Student: The target is a bacterial ketosteroid isomerase, an enzyme that shifts a double bond within steroids.

Its sequence is: MRPMDQQTGIAENKQVVLDFYAAGERGDMDSCLALLADDVTWTNIGTTRFSGTYAGKQAVVEQLLGPLFGLLKEGIASTLESLVAEGDMVVALTRGRAETLDGRPYNNSYCQVMRIRNGQIAAVREYFDTALTNDVFGPG

The starting design, a 67-residue minibinder, is: MTLEEAVEEMVEYLEDDETAARLARQAERALRRGDRGRTKFYAAILHAAVREDGNSPVDEFYDLLQQ

The predicted pose of the binder on its target:
């Protein structure tokens, strides 16, 4: 009997992330949230008003997604540019296009480092242009 | 109850929570312009963010949208 191939797990992990972005592209927030583990942690780098670690899906929605999307007209339209994976980690490079309620563009670039567990995203560490975020929304 | 009536009740229910009120009005605007995708987007955020023990106006609006 052969040991299980680690590369099979990597392909499955990439698919979880692809499904997450596909749901986001079609505006399906319920499907995006279902792909987050209940105990997900989400860390935004820096010292912006959206920076910090949000522990648990409830905190991510209530303290990060709600406040952010409440300031935008149509959410953030994401373009997935690159996806690399090793073990249980998947790294996505994306670009976002968004507009504030008063019509200012917010077009950030993201590197999202995600840990996958049991077919769900268990951790996100997000790197982005914090200077742009502060310029558009004010400092933290 | 119509979707329009349900969204108006949800907006009133959330009026004292600044962040939730903003999201609820975005759902209302999307519904009035016929954009069901955006309506569901905001309703899903509110449903997940505003945890309640019963049939709140948020739950009622969200459930109606699923029909």
């Amino acid at each position: 009997m052969r040991p299980m191939d680690q590369q099979t797990g990597i392909a499955e992990n990439k698919q979880v992330v692809l499904d997450f972005y596909a749901a986001g592209e079609r505006g399906d927030m319920d499907s995006c949230l279902a792909l987050l583990a209940d105990d997900v942690t989400w860390t935004n780098i820096g010292t912006t008003r959206f920076s910090g670690t949000y522990a648990g899906k409830q905190a991510v929605v209530e303290q990060l997604l709600g406040p952010l999307f409440g300031l935008l007209k149509e959410g953030i339209a994401s373009t997935l540019e690159s996806l690399v994976a090793e073990g249980d980690m998947v790294v996505a490079l994306t670009r976002g296009r968004a507009e504030t309620l008063d019509g200012r563009p917010y077009n950030n670039s993201y590197c999202q480092v995600m840990r996958i567990r049991n077919g769900q995203i268990a951790a996100v560490r997000e790197y982005f242009d914090t200077a742009l975020t502060n310029d558009v929304f004010g400092p933290g | 109850m119509t979707l329009e009536e349900a969204v108006e009740e949800m907006v009133e229910y959330l009026e004292d929570d600044e962040t939730a009120a903003r999201l609820a009005r975005q759902a209302e605007r999307a519904l009035r312009r016929g954009d069901r995708g955006r309506t569901k987007f905001y309703a899903a955020i509110l449903h997940a963010a505003v945890r309640e023990d019963g049939n709140s106006p948020v739950d009622e609006f969200y459930d109606l949208l699923q029909q």

Where does the binder sit?

Tutor: On a patch of helices and loops, where the target's hydrophobic Met29, Val61 and Phe69 lie alongside Gly66, Gly70 and the polar Asp30, Gln58 and Glu74. The binder meets it mainly with its second and third helices. All structures and outcomes here are computed predictions, plausible but not confirmed by measurement.

Student: Binder loop residue Arg51 rests against the target's Gln58 and hydrogen-bonds to it. True or false: Arg51Tyr strengthens predicted binding.

Tutor: False; predicted binding is essentially unchanged. Tyrosine still lies against Gln58 but forms no hydrogen bond, suggesting that this bond contributes little. Arg51 stays.

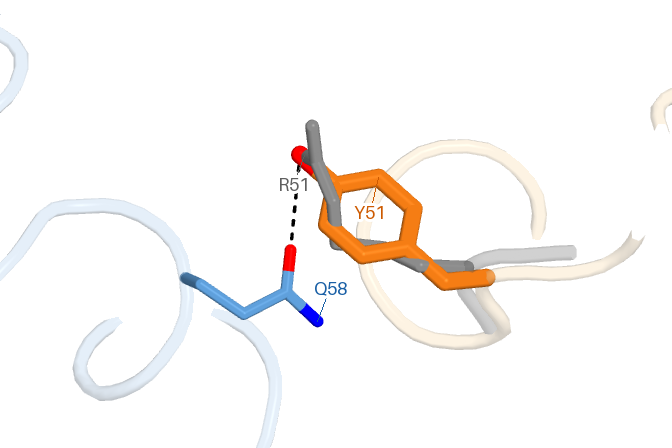
Arg51Tyr beside target Gln58, with the old side chain gray, the new one orange and the target blue. In every panel, a dashed line is a polar contact in that particular model; the description keeps to bonds found in a majority of the models.

Student: Arg22, in the binder's second helix, lies against target Gly70 and Leu71. Any binding benefit from Arg22Lys?

Tutor: None. It's a predicted liability and is dropped. Lysine only grazes those residues. Since the charge is the same, arginine's reach and broad, flat tip probably matter.

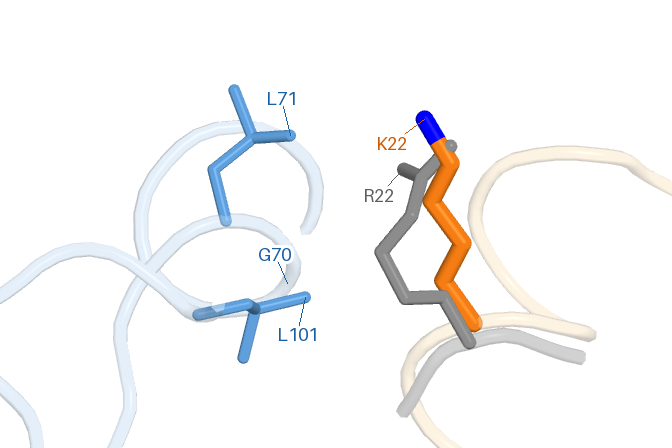
Arg22Lys with target Gly70, Leu71 and Leu101.

Student: Binder Thr19 touches target Gly66 and Pro67, Gln26 hydrogen-bonds to the backbone of target Leu72, and Gly37 brushes target Gly27. Is Thr19Ile/Gln26Trp/Gly37Gln a poorer binder than the best design so far?

Tutor: Yes, it is predicted to be far poorer. The mutant cannot be placed reliably on the target. All three side chains grow, so crowding is possible, but no single change can be blamed.

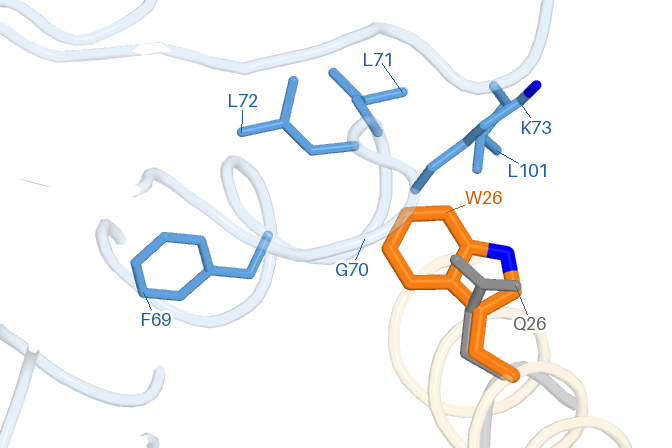
Gln26Trp, overlaid on the earlier design's pose, near target Gly70, Leu72 and Lys73.

Student: Besides Arg22 on target Gly70 and Leu71, the binder has Arg38 hydrogen-bonded to the target's Glu74 backbone and Tyr62 to the target's Asp30. True or false: Arg22Leu/Arg38Ser/Tyr62Ala strengthens predicted binding.

Tutor: False; predicted binding gets much weaker, and no dependable arrangement emerges. Shortening these side chains plausibly removes several supports together.

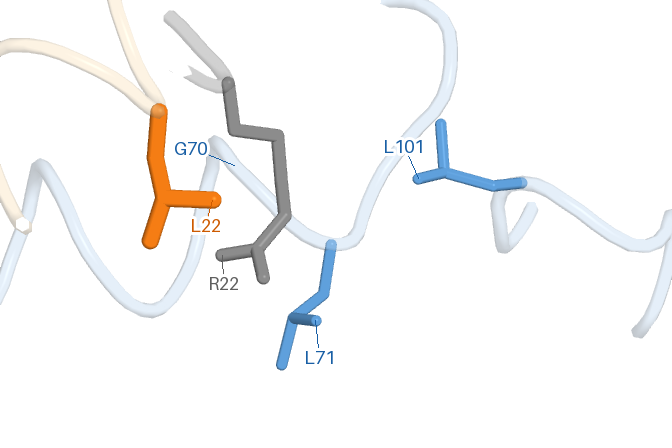
Arg22Leu with target Gly70, Leu71 and Leu101.

Student: Any benefit from Arg22Lys/Leu23Glu/Ile45Trp? Next to Arg22, binder Leu23 covers target Gly66, Phe69 and Gly70, while binder Ile45 meets target Met29 and Phe69.

Tutor: None. It's a large predicted liability, leaving the binder's position uncertain. Arg22Lys is already unfavorable alone. Glutamate may also bury a charge against a nonpolar surface, and tryptophan may be too bulky, but their shares are unknown.

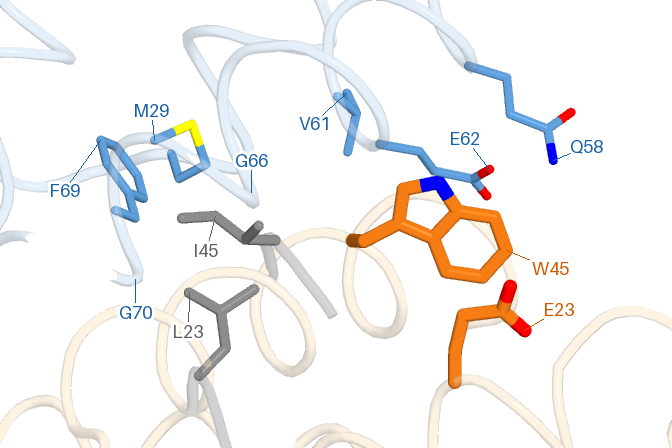
Ile45Trp and Leu23Glu with target Met29, Gly66, Phe69 and Gly70.

Student: Binder Ala49 touches target Val61 and Glu62, and its backbone hydrogen-bonds to target Gln58. Arg38 and Arg51 hold the target's Glu74 and Gln58, respectively. Is Arg38Thr/Ala49Arg/Arg51Asn a poorer binder?

Tutor: Yes, much poorer in the prediction, so the starting design stands. Arg49 keeps alanine's contacts and adds a hydrogen bond to the target's Glu62 backbone, Asn51 still bonds to Gln58, and binder Tyr42 gains a bond to the target's Gly75 backbone. Thr38, however, has no lasting contact. That loss may outweigh the gains, though the changes are not separated.

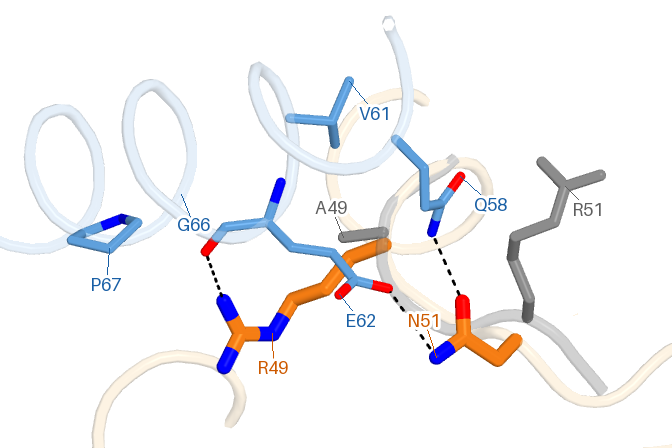
Ala49Arg and Arg51Asn with target Gln58, Val61 and Glu62.

Student: Take binder Ala49 alone, against target Gln58, Val61 and Glu62. True or false: Ala49Met strengthens predicted binding.

Tutor: True, predicted binding improves, and this becomes the best design so far. Methionine keeps the same partners and backbone hydrogen bond, so the contacts alone don't explain the gain. Its longer, flexible side chain may cover that surface more fully.

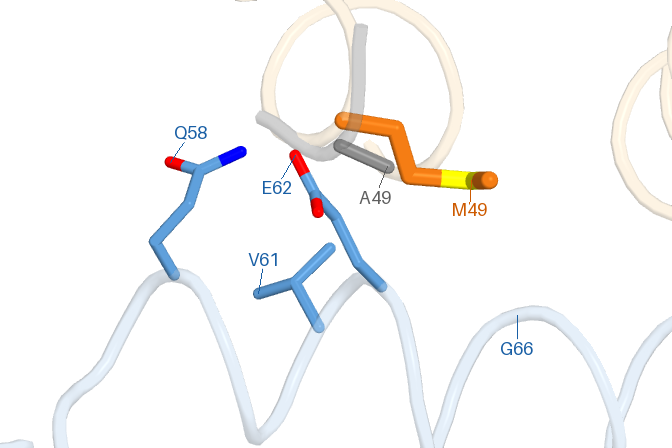
Ala49Met with target Gln58, Val61, Glu62 and Gly66.

Student: Binder Phe41 sits against target Gly27, Met29 and Phe69. Ala48, like Met49, touches target Val61 and bonds through its backbone to target Gln58. Any benefit from Phe41Ile/Ala48Glu/Met49Asp?

Tutor: None. It's a severe liability in the model, with no trustworthy placement. Losing the aromatic ring could loosen packing, and the new carboxylates could repel the target's Glu62.

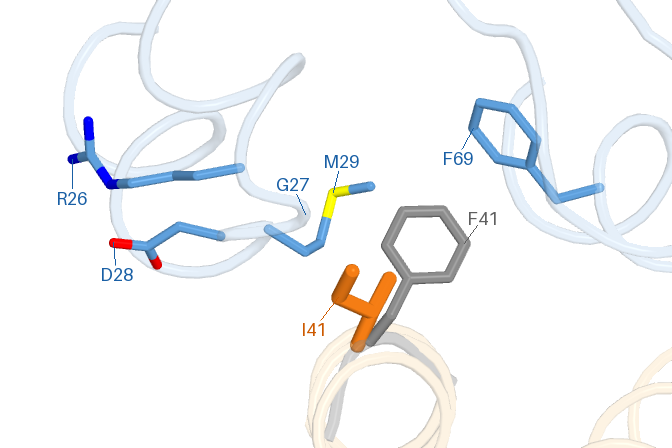
Phe41Ile, overlaid on the earlier design's pose, with target Gly27, Met29 and Phe69.

Student: Binder Tyr42 hydrogen-bonds to the backbone of target Leu72 and Lys73, Ala44 touches target Met29, and Met49 has its bond to target Gln58. Is Tyr42Phe/Ala44Val/Met49Gln a poorer binder than the best design so far?

Tutor: Yes, it is expected to bind far more weakly. Without the hydroxyl, Phe42 loses those bonds and only skims the target, and Gln49 loses the bond to Gln58. Val44 additionally reaches target Asp30, while binder Val50 touches Gln58 and bonds through its backbone to target Glu62. The helix may settle differently, with new contacts that fail to repay the losses.

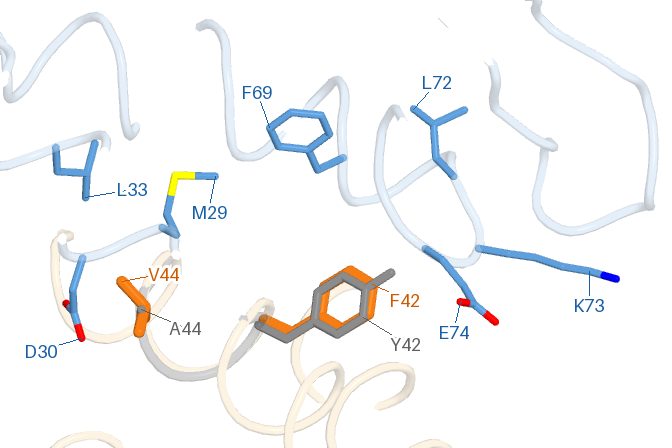
Tyr42Phe and Ala44Val with target Met29, Asp30, Leu72 and Lys73.

Student: Binder Thr19 rests on target Gly66 and Pro67. True or false: Thr19Val strengthens predicted binding.

Tutor: False; computed binding is about the same, and the change is not adopted here. Valine has a similar shape and touches the same residues, so threonine's hydroxyl seems dispensable.

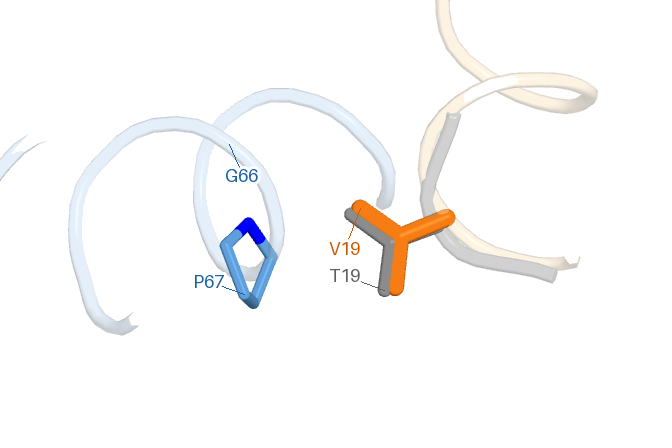
Thr19Val with target Gly66 and Pro67.

Student: Any binding benefit from Phe41Leu, replacing the ring that meets target Gly27, Met29 and Phe69?

Tutor: None. It's a predicted liability, so Phe41 stays. Leucine retains only Met29. Being hydrophobic is apparently not enough, and the ring's breadth probably lets it span this patch.

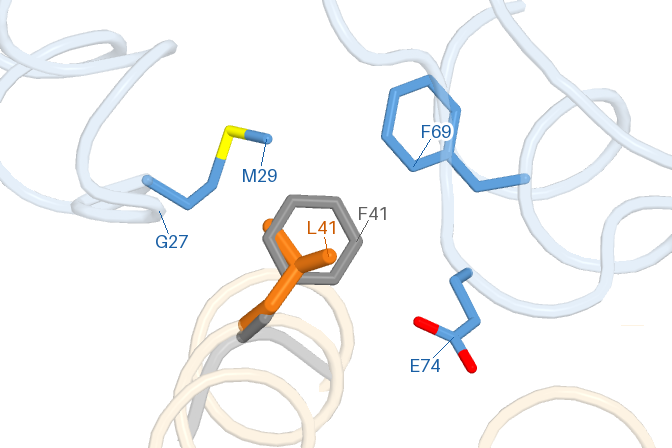
Phe41Leu with target Gly27, Met29 and Phe69.

Student: Binder Thr19 touches target Gly66 and Pro67, Gln26 now bonds to the backbone of target Leu72 and Lys73, and Ile45 meets target Met29 and Phe69. Is Thr19Val/Gln26Leu/Ile45Leu a poorer binder?

Tutor: No, it is predicted to be a better binder, and all three changes join Met49 in the best design so far. Val19 keeps the same partners, Leu26 trades its hydrogen bonds for contact with target Gly70, and Leu45 additionally reaches target Leu65. Binder Tyr42 loses its bond to Leu72. Better nonpolar packing may outweigh the lost bonds, though this mutant alone cannot assign the credit.

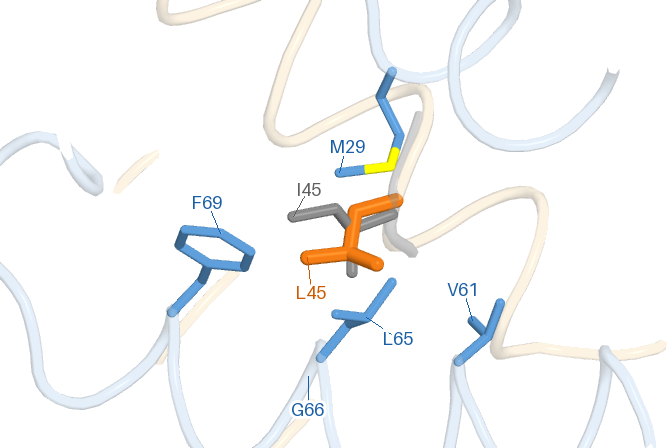
Ile45Leu with target Met29, Leu65 and Phe69.

Student: Binder Met49 now touches target Gly66 as well as Val61 and Glu62, and still bonds to Gln58. True or false: Met49Leu strengthens predicted binding.

Tutor: False; predicted binding gets much weaker, so methionine stays. Leucine keeps Val61 and Glu62 but loses Gly66 and the backbone hydrogen bond. Its shorter, branched side chain probably cannot follow the surface as methionine does, and may nudge the backbone out of position.

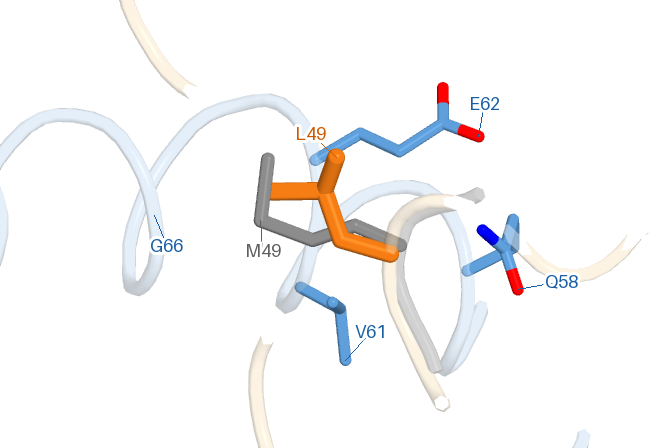
Met49Leu with target Gln58, Val61, Glu62 and Gly66.

Student: Binder Arg33 forms a salt bridge with target Glu74, Arg38 bonds to that residue's backbone, and Tyr62 bonds to target Asp30. Any benefit from Arg33Lys/Arg38Lys/Tyr62Asp?

Tutor: None. It's a major predicted liability, and the model finds no convincing complex. Lysine preserves charge but not arginine's hydrogen-bonding geometry, while aspartate would put a negative charge near Asp30. Either could contribute.

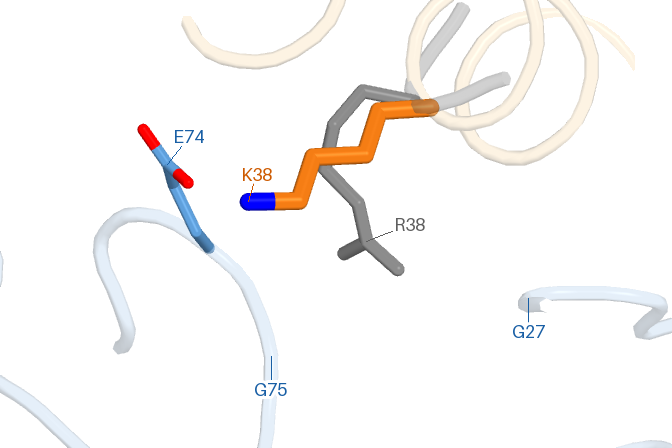
Arg38Lys, overlaid on the earlier design's pose, with target Gly27, Glu74 and Gly75.

Student: Binder Leu45 contacts target Met29, Leu65 and Phe69. Is the Leu45Ile mutant a poorer binder than the best design so far?

Tutor: Yes, a poorer binder by prediction, so leucine stays. Isoleucine misses Leu65, and binder Met49 loses touch with target Gly66. This reversal isolates position 45 and supports leucine's part in the earlier gain. The two are the same size, so where the side chain branches probably decides the fit.

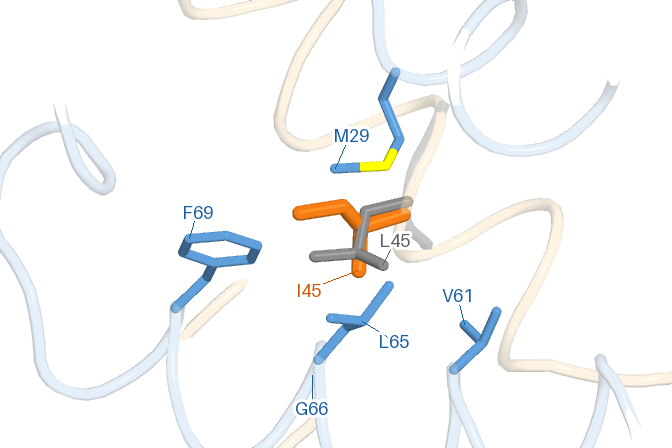
Leu45Ile with target Met29, Leu65, Gly66 and Phe69.

Student: Glu4, in the binder's first helix, has no consistent contact with the target. True or false: Glu4Ala strengthens predicted binding.

Tutor: False; modelled binding is essentially unchanged. Alanine doesn't engage the target either, as expected away from the interface. Glu4 is retained.

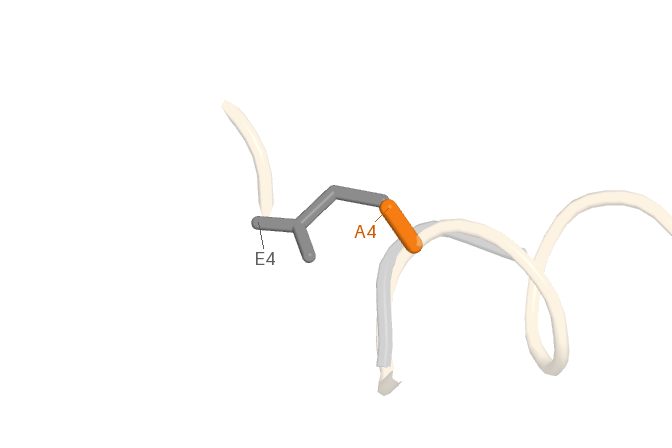
Glu4Ala, with no target residue near enough to draw.

Student: Binder Arg22 now lies against target Gly70, Leu71 and Leu101, while Phe41 and Leu45 share target Met29 and Phe69. Any binding benefit from Arg22Glu/Phe41Arg/Leu45Ile?

Tutor: None. It's a large predicted liability, with no reliable bound structure. Leu45Ile is unfavorable alone, and the other changes may compound it by shortening position 22, reversing its charge and putting a charge on the hydrophobic patch.

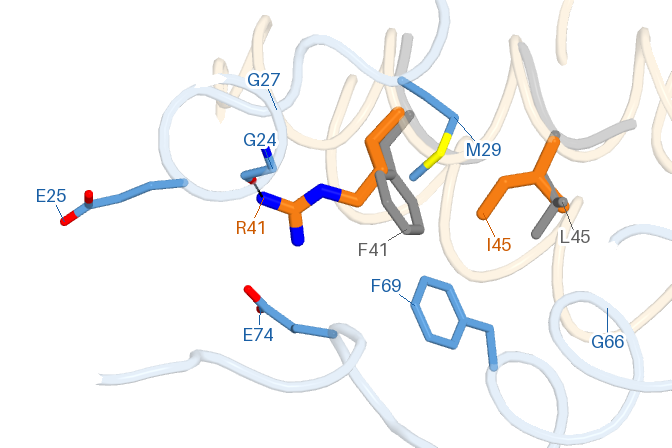
Leu45Ile and Phe41Arg with target Gly27, Met29 and Phe69.

Student: Which design is best overall?

Tutor: The one carrying Thr19Val/Gln26Leu/Ile45Leu/Ala49Met. It is predicted to bind far better than the start, and its interface is modelled with confidence.

Its sequence is: MTLEEAVEEMVEYLEDDEVAARLARLAERALRRGDRGRTKFYAALLHAMVREDGNSPVDEFYDLLQQ

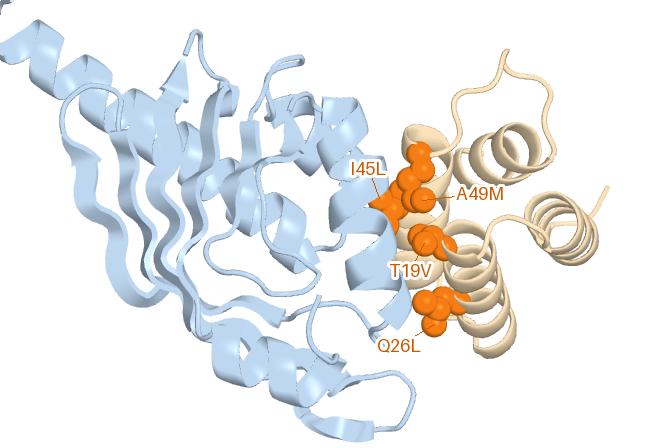
The whole final complex, with the target pale blue, the binder pale orange and side chains that differ from the start as orange spheres.

Student: What does this target want from a binder?

Tutor: The predictions favor precisely shaped hydrophobic side chains on the binder's third helix: an aromatic Phe41 across target Gly27, Met29 and Phe69, Leu45 reaching target Leu65, and a flexible Met49 along target Val61, Glu62 and Gly66. On the second helix, they favor the long Arg22 against target Gly70 and Leu71. Single changes support each of these choices.

The favored design also lays Leu23 and Leu26 over target Gly70 and keeps polar links from Arg33 and Arg38 to target Glu74, Tyr42 to the target's Lys73 backbone, and Tyr62 to target Asp30. These positions change only in combinations, so their individual value is less certain. There is more freedom at binder positions 4, 19 and 51, where the single changes make little predicted difference.

The predictions argue against adding charges to the hydrophobic face or stripping several polar links at once. They also warn against swaps that merely look conservative: lysine at binder position 22, isoleucine at 45, and leucine at 41 or, especially, 49.